Nanobody mutations against Virulence activator alpha

The nanobody covers a mostly helical surface of Virulence activator alpha from Micromonospora pisi, where aromatic and aliphatic side chains lie among charged and polar ones. All structures and changes in binding described here are predictions, not measurements.

Target sequence, possibly a single domain: MNSADPQRMAAVYRSLAEQAAATLTAFEEELDWMRAEGYDDTTHPKFGNYAVLRFGVESQRVMREWTSWLASRL

Starting nanobody: QVQLVESGGGLVQAGGSLRLSCAASGSNSKIYSMGWYRQAPGKQREVVATSMTSFLLRYADSVKGRFTISRDNDKNTVDLQMNNLKPEDTADYYCRALLRVAFLLYLLYWGQGTQVTVSS

Modelled complex:
Amino acid sequence: MNSADPQRMAAVYRSLAEQAAATLTAFEEELDWMRAEGYDDTTHPKFGNYAVLRFGVESQRVMREWTSWLASRL
Amino acid sequence: QVQLVESGGGLVQAGGSLRLSCAASGSNSKIYSMGWYRQAPGKQREVVATSMTSFLLRYADSVKGRFTISRDNDKNTVDLQMNNLKPEDTADYYCRALLRVAFLLYLLYWGQGTQVTVSS
Repeated sequence: MNSADPQRMAAVYRSLAEQAAATLTAFEEELDWMRAEGYDDTTHPKFGNYAVLRFGVESQRVMREWTSWLASRL
Repeated sequence: QVQLVESGGGLVQAGGSLRLSCAASGSNSKIYSMGWYRQAPGKQREVVATSMTSFLLRYADSVKGRFTISRDNDKNTVDLQMNNLKPEDTADYYCRALLRVAFLLYLLYWGQGTQVTVSS
């Protein structure tokens, strides 16, 4: 039997896109702060924290884009 | 479901102090970040102080030296000690928490807000 109503699934993916967008905004604000503090310099003791957050930014950008695309097709 | 409950707001004279507290209830998830934001009437919401990954502390320039954020990861609480308050600190103060609920999956929660009014 069809276990997924397309409209219900689209609503789920829209919700995930909204969560990713909110997370992305939070991560980008923190990344901007890290750049202002110089963490993006490879010699900075906190460079590793910057690198990890940068991965977080890219991952949430992909998450938002993919879930938005899927929601629009359902 | 996670809820953030703020407390400690109120009316205080300029130069006074307040301590805000926020508790995240209903979650076993790792708290990635907790912090305080504020919004004065007619202004955009702004960061006041955040504790990211429990050891990276960020303060808005306008509050450095006056406000101190502290976090208890065991109790999932974040406090904001506000000293030497000024009328321009008057705002609604909101707790925000960002929880890591799975690999690459985060949920962001806001509290309902607590009003701080600083009179001259």

Residues are numbered sequentially along each chain, not by an antibody scheme. At the start, the binder's CDR2 lies against target Glu30, Trp33, Met34, Tyr39, Lys46 and Asn49. CDR3 spans target Gln19 to Phe27 and Phe55 to Gln60, and CDR1 also reaches Phe27. Each step mutates the baseline, the best design so far.

Step 1. L104E+L108D changes two CDR3 leucines. Leu104 rests on target Phe55 and Ser59, with a backbone hydrogen bond to Gln60, and Leu108 rests on target Ala22. The modelled interface deteriorates sharply, and no reliable pose emerges. Placing acids against uncharged surface is probably costly, though the two effects cannot be separated.

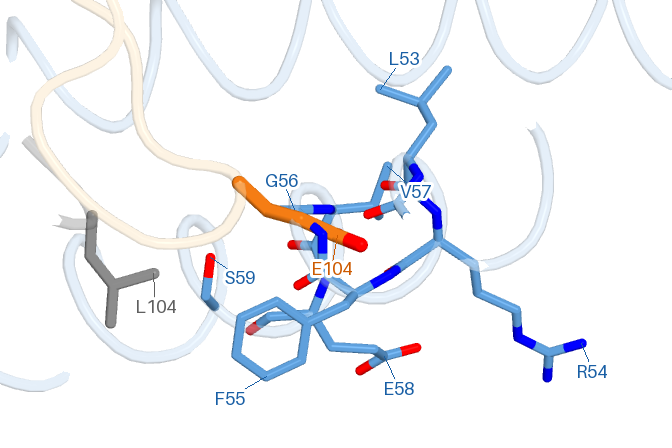
L104E laid onto the earlier pose near target Phe55 and Ser59, with the old side chain gray, the new one orange and target residues blue. Only one of the repeated predictions is pictured each time, with dashes for its possible hydrogen bonds; only those that persist from model to model count as bonds in the text.

Step 2. R96I replaces a CDR3 arginine that only grazes target Ala26 and Glu29. The variant is a far poorer predicted binder and cannot be placed with confidence. Such light contact hardly explains the loss, but a positive charge near Glu29 may matter.

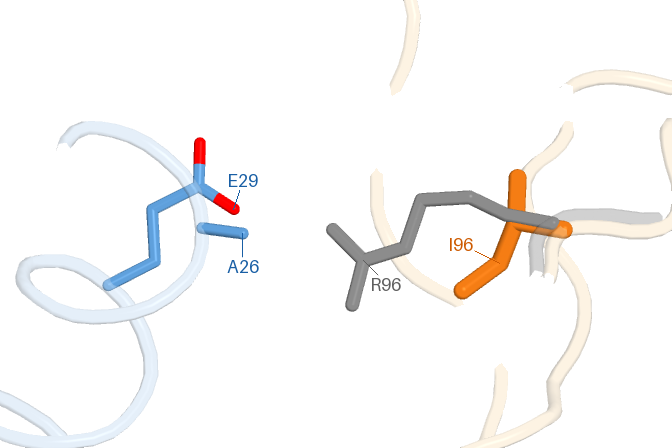
R96I laid onto the earlier pose beside target Ala26 and Glu29.

Step 3. R58I alters a CDR2 arginine that forms a salt bridge with target Glu30 and lies against Trp33. The modelled interface deteriorates severely, leaving the pose uncertain. Isoleucine has neither the charge nor the reach of arginine, and both plausibly suit an acid beside an aromatic ring.

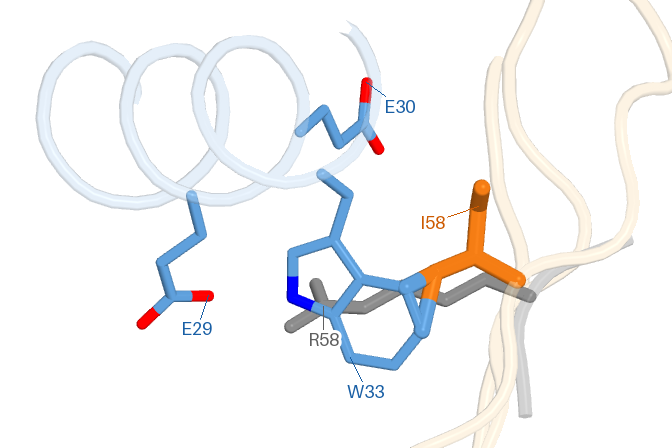
R58I with target Glu29, Glu30 and Trp33.

Step 4. In F55L+L56D+L105S, Phe55 of the binder contacts target Asn49, Leu56 contacts target Tyr39, Lys46 and Asn49, and Leu105 brushes target Leu16. Predicted binding is about unchanged, so the baseline stays. Asp56 makes a salt bridge to Lys46 and a hydrogen bond to Asn49, while Leu55 and Ser105 hold no lasting contact. Binder Arg96 pairs with target Glu29, and Leu108 leaves Ala22. New polar bonds may offset the lost packing.

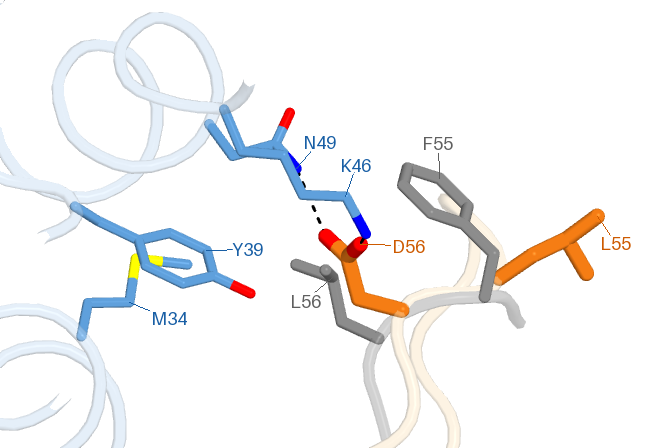
L56D and F55L with target Tyr39, Lys46 and Asn49.

Step 5. L57Y+L108A enlarges a CDR2 residue that skims target Trp33 and shortens the one resting on target Ala22. The result is a much poorer predicted binder with no dependable pose. Crowding at 57 or lost hydrophobic cover at 108 could be responsible.

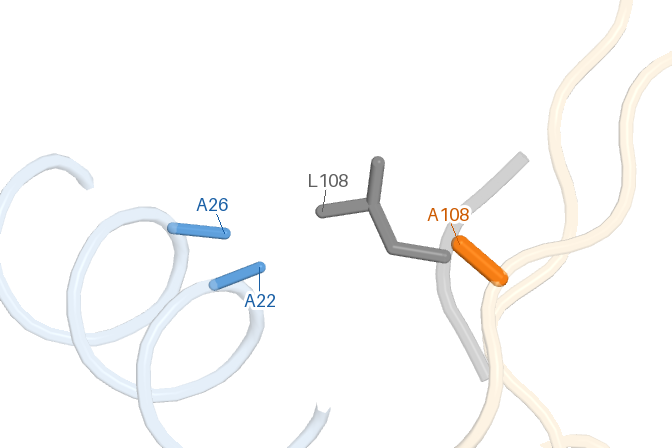
L108A beside target Ala22 and Ala26.

Step 6. Y106R exchanges the CDR3 tyrosine that sits against target Thr23, Phe27 and Gln60. The modelled interface deteriorates greatly, and the binder's position becomes uncertain. A flat aromatic ring likely fills this uncharged site in a way that a flexible, charged chain cannot.

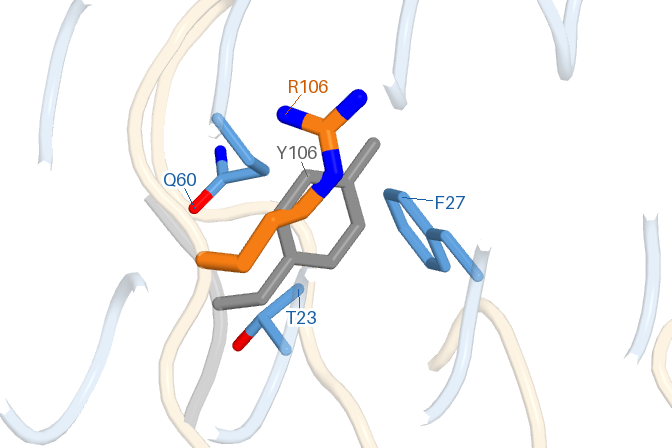
Y106R with target Thr23, Phe27 and Gln60.

Step 7. T50V+L105I involves two light contacts, Thr50 with target Glu30 and Leu105 with target Leu16. The modelled interface improves, and this variant becomes the baseline. Ile105 now nestles against Leu16, while Val50 remains peripheral. Binder Arg96 gains a salt bridge to target Glu29, although Leu104 loosens from target Phe55 and Leu108 from Ala22. The hydrophobic fit at Leu16 may help, but neither mutation is tested alone.

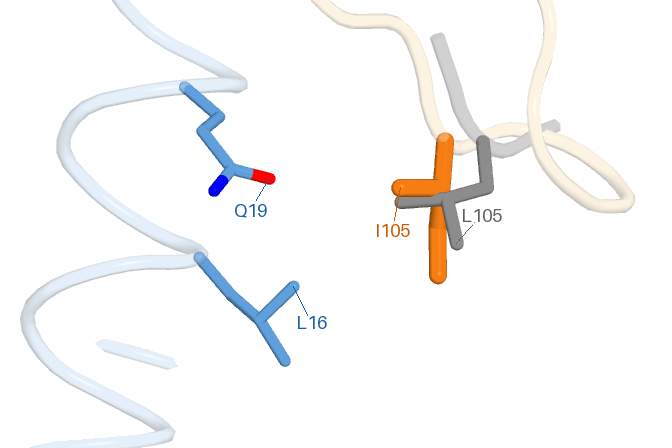
L105I beside target Leu16 and Gln19.

Step 8. L57M changes the leucine at the edge of target Trp33. Predicted binding holds level, and the mutation is not kept. Met57 is just as marginal. Binder Met52 picks up Trp33 while Arg58 loses its salt bridge to target Glu30, shifts that may cancel.

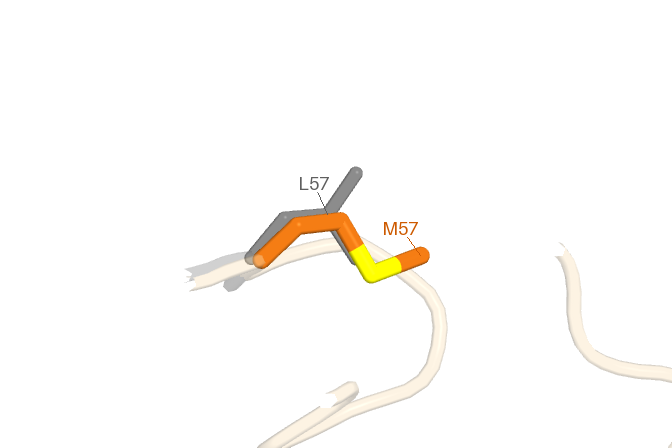
L57M, with no target residue close enough to draw.

Step 9. L98H+L104I+L108A alters three CDR3 leucines: Leu98 on target Phe27, Leu104 at target Ser59 and Gln60, and Leu108 loosely near target Ala22 and Ala26. This is a far poorer predicted binder, without a trustworthy pose. Added polarity, altered branching and a shorter side chain could each disturb the loop's fit.

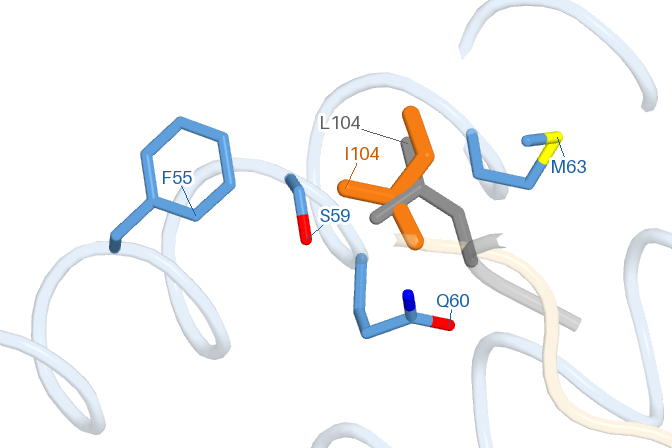
L104I with target Phe55, Ser59, Gln60 and Met63.

Step 10. L104Q changes only the leucine that meets target Ser59 and bonds through its backbone to Gln60. The modelled interface neither improves nor deteriorates appreciably, and the baseline stands. Gln104 keeps that bond, lies against target Phe55 and Ser59, and adds a hydrogen bond to Ser59. Binder Met52 also reaches target Trp33. The site evidently tolerates a neutral polar side chain.

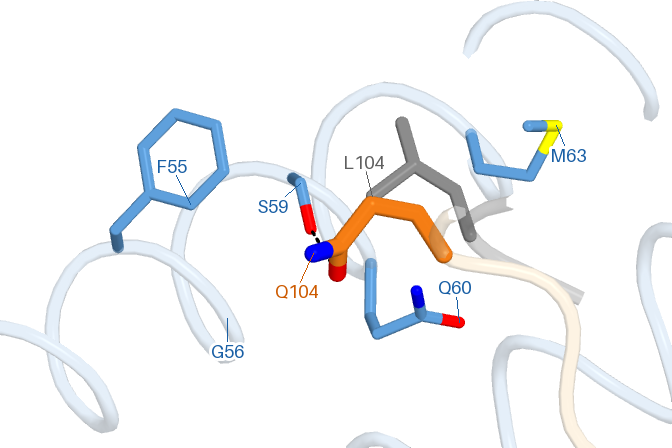
L104Q with target Phe55, Ser59 and Gln60.

Step 11. R96F+L98T+L104D replaces the binder's partners for target Glu29, Phe27 and Ser59, respectively. A large deterioration of the modelled interface follows, and no convincing pose is found. Losing Arg96 may suffice, as in step 2, so the other two mutations are hard to judge.

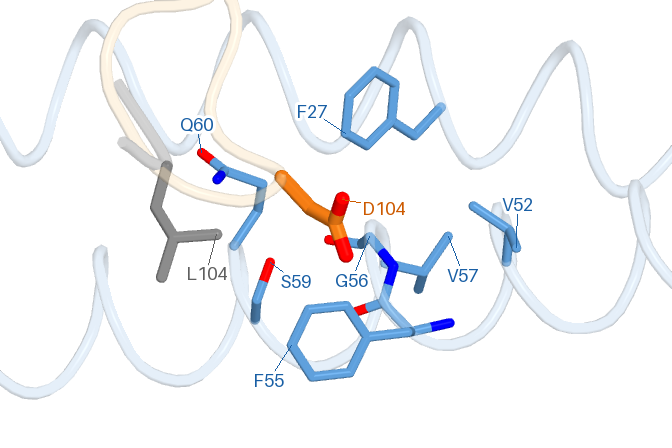
L104D laid onto the earlier pose near target Phe55, Ser59 and Gln60.

Step 12. M52L+F55L+L107V makes three hydrophobic swaps. Met52 rests on target Glu30, binder Phe55 grazes target Lys46, and Leu107 lies along target Gln19. The variant is a better predicted binder and takes over as the baseline. Leu52 touches both Glu30 and Trp33, while Leu55 and Val107 keep their predecessors' contacts. Binder Leu56 regains target Lys46, and Leu108 regains Ala22. Compact side chains may seat the loops more closely, though the credit cannot be divided.

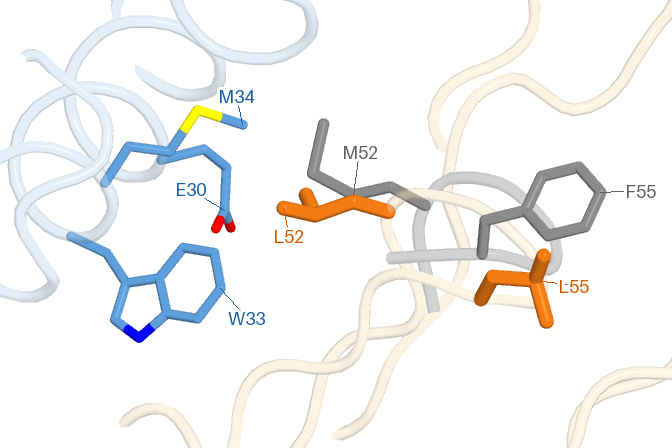
M52L and F55L with target Glu30, Trp33 and Met34.

Step 13. L98I shifts the branch point of a side chain lying on target Thr23 and Phe27. Predicted binding is essentially the same, and Leu98 stays. Ile98 only skims target Ala26 and Phe27, and the binder's Arg96 salt bridge and Leu108 contact with Ala22 lapse. The thinner contacts do not explain the level result.

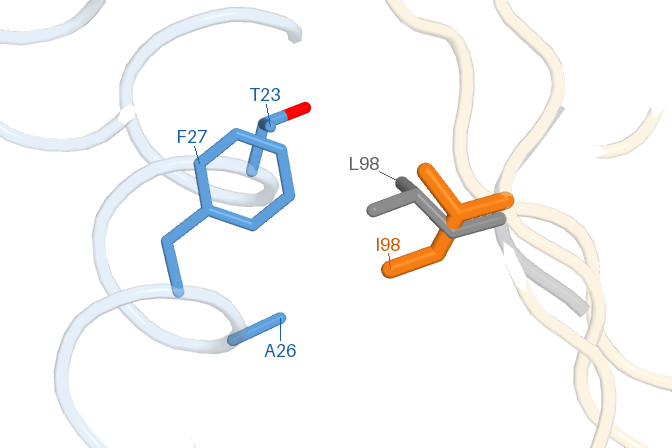
L98I with target Thr23, Ala26 and Phe27.

Step 14. T53P changes a CDR2 threonine that has no persistent contact with the target. The modelled interface improves, and the mutation joins the baseline. Pro53 makes no lasting contact either, so contacts do not account for the gain. Proline restricts the backbone and may hold CDR2 in a suitable shape.

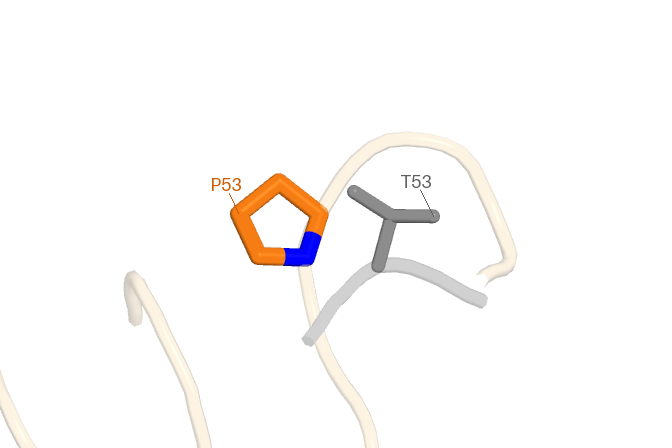
T53P, with no target residue within drawing range.

Step 15. Y32W+R96N+Y106R affects CDR1 Tyr32 on target Phe27, Arg96 paired with target Glu29, and Tyr106 on target Thr23, Phe27 and Gln60. It yields a much poorer predicted binder whose placement is unreliable. Replacing Arg96 or Tyr106 alone is already damaging, so little can be inferred about tryptophan at 32.

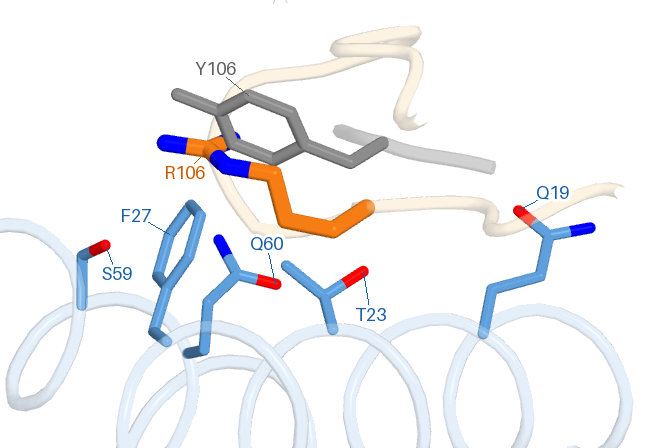
Y106R laid onto the earlier pose near target Thr23, Phe27 and Gln60.

Step 16. L98I returns, now alongside Pro53, with Leu98 still against target Thr23 and Phe27. The modelled interface is about as good as before, and the baseline is retained. Ile98 merely brushes target Ala26. Hydrophobic character may matter more here than exact packing.

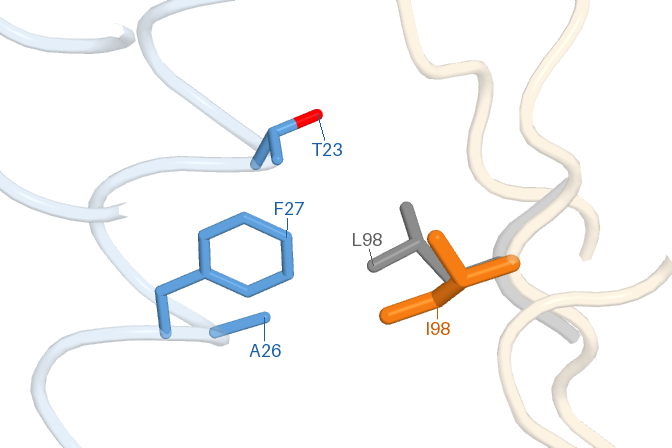
L98I near target Thr23, Ala26 and Phe27.

Step 17. Y32N+S54Y+L57A changes Tyr32, which leans on target Phe27, and Ser54 and Leu57, which skim target Asn49 and Trp33, respectively. Predicted binding hardly moves, and none of the three is kept. Asn32 has only slight contact with Phe27, Tyr54 with target Asn49 and Val52, and Ala57 with Trp33. These positions seem permissive, unless their effects cancel.

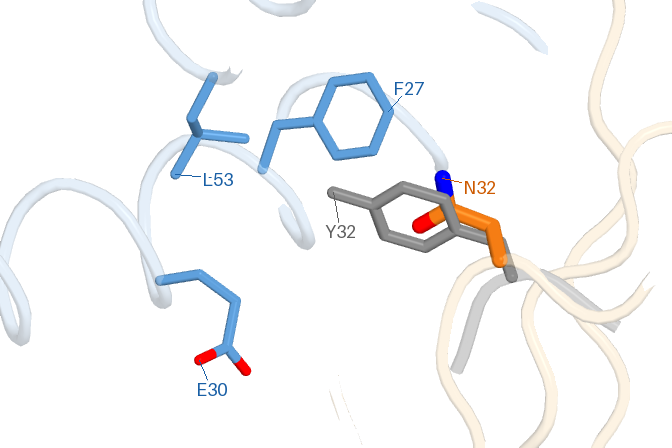
Y32N with target Phe27, Glu30 and Leu53.

Step 18. L98Y+Y106R+V107T replaces Leu98 and Tyr106, which share target Thr23 and Phe27, and Val107 on target Gln19. The modelled interface deteriorates drastically, with no credible pose. Y106R could explain this by itself, as step 6 suggests.

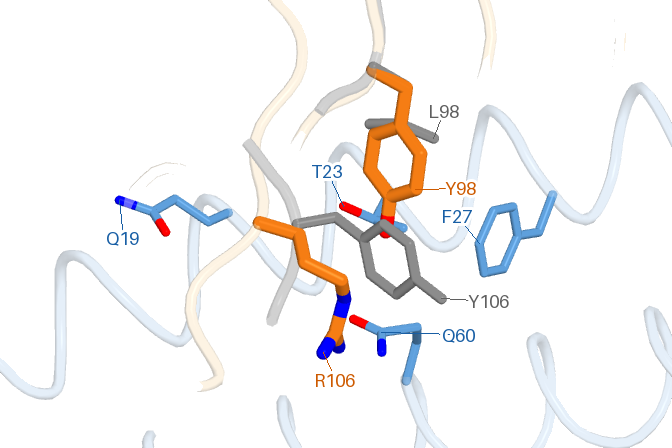
Y106R and L98Y laid onto the earlier pose near target Gln19, Thr23, Phe27 and Gln60.

The best design overall is the step 14 baseline, T50V+M52L+T53P+F55L+L105I+L107V. It is a far better predicted binder than the start, and its interface is modelled with confidence.

Final nanobody: QVQLVESGGGLVQAGGSLRLSCAASGSNSKIYSMGWYRQAPGKQREVVAVSLPSLLLRYADSVKGRFTISRDNDKNTVDLQMNNLKPEDTADYYCRALLRVAFLIYVLYWGQGTQVTVSS

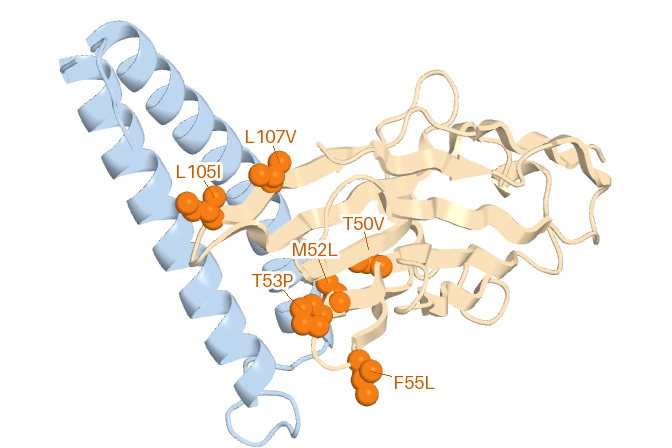
The final complex, with the target pale blue, the binder pale orange and the mutated side chains as orange spheres.

For this target, the predictions favor a largely hydrophobic binder surface with two arginines. Tyr106 covers target Thr23, Phe27 and Gln60, Arg96 pairs with target Glu29, and Arg58 lies on target Trp33, although its salt bridge to Glu30 is absent from the final model. Isoleucine in place of either arginine, or arginine in place of Tyr106, is best avoided.

Around these, the predictions favor aliphatic side chains: Leu52 at target Glu30 and Trp33, Leu or Ile at 98 near target Phe27, Ile105 on target Leu16 and Val107 on target Gln19. Binder position 104 accepts leucine or glutamine, both keeping the backbone bond to target Gln60. Position 56 takes leucine or, in one combination, aspartate facing target Lys46. Proline is favored at 53 despite making no steady contact. Acids at 104, polar residues at 98 and replacements of Leu108 warrant caution, though they appear only in combinations that greatly weaken predicted binding.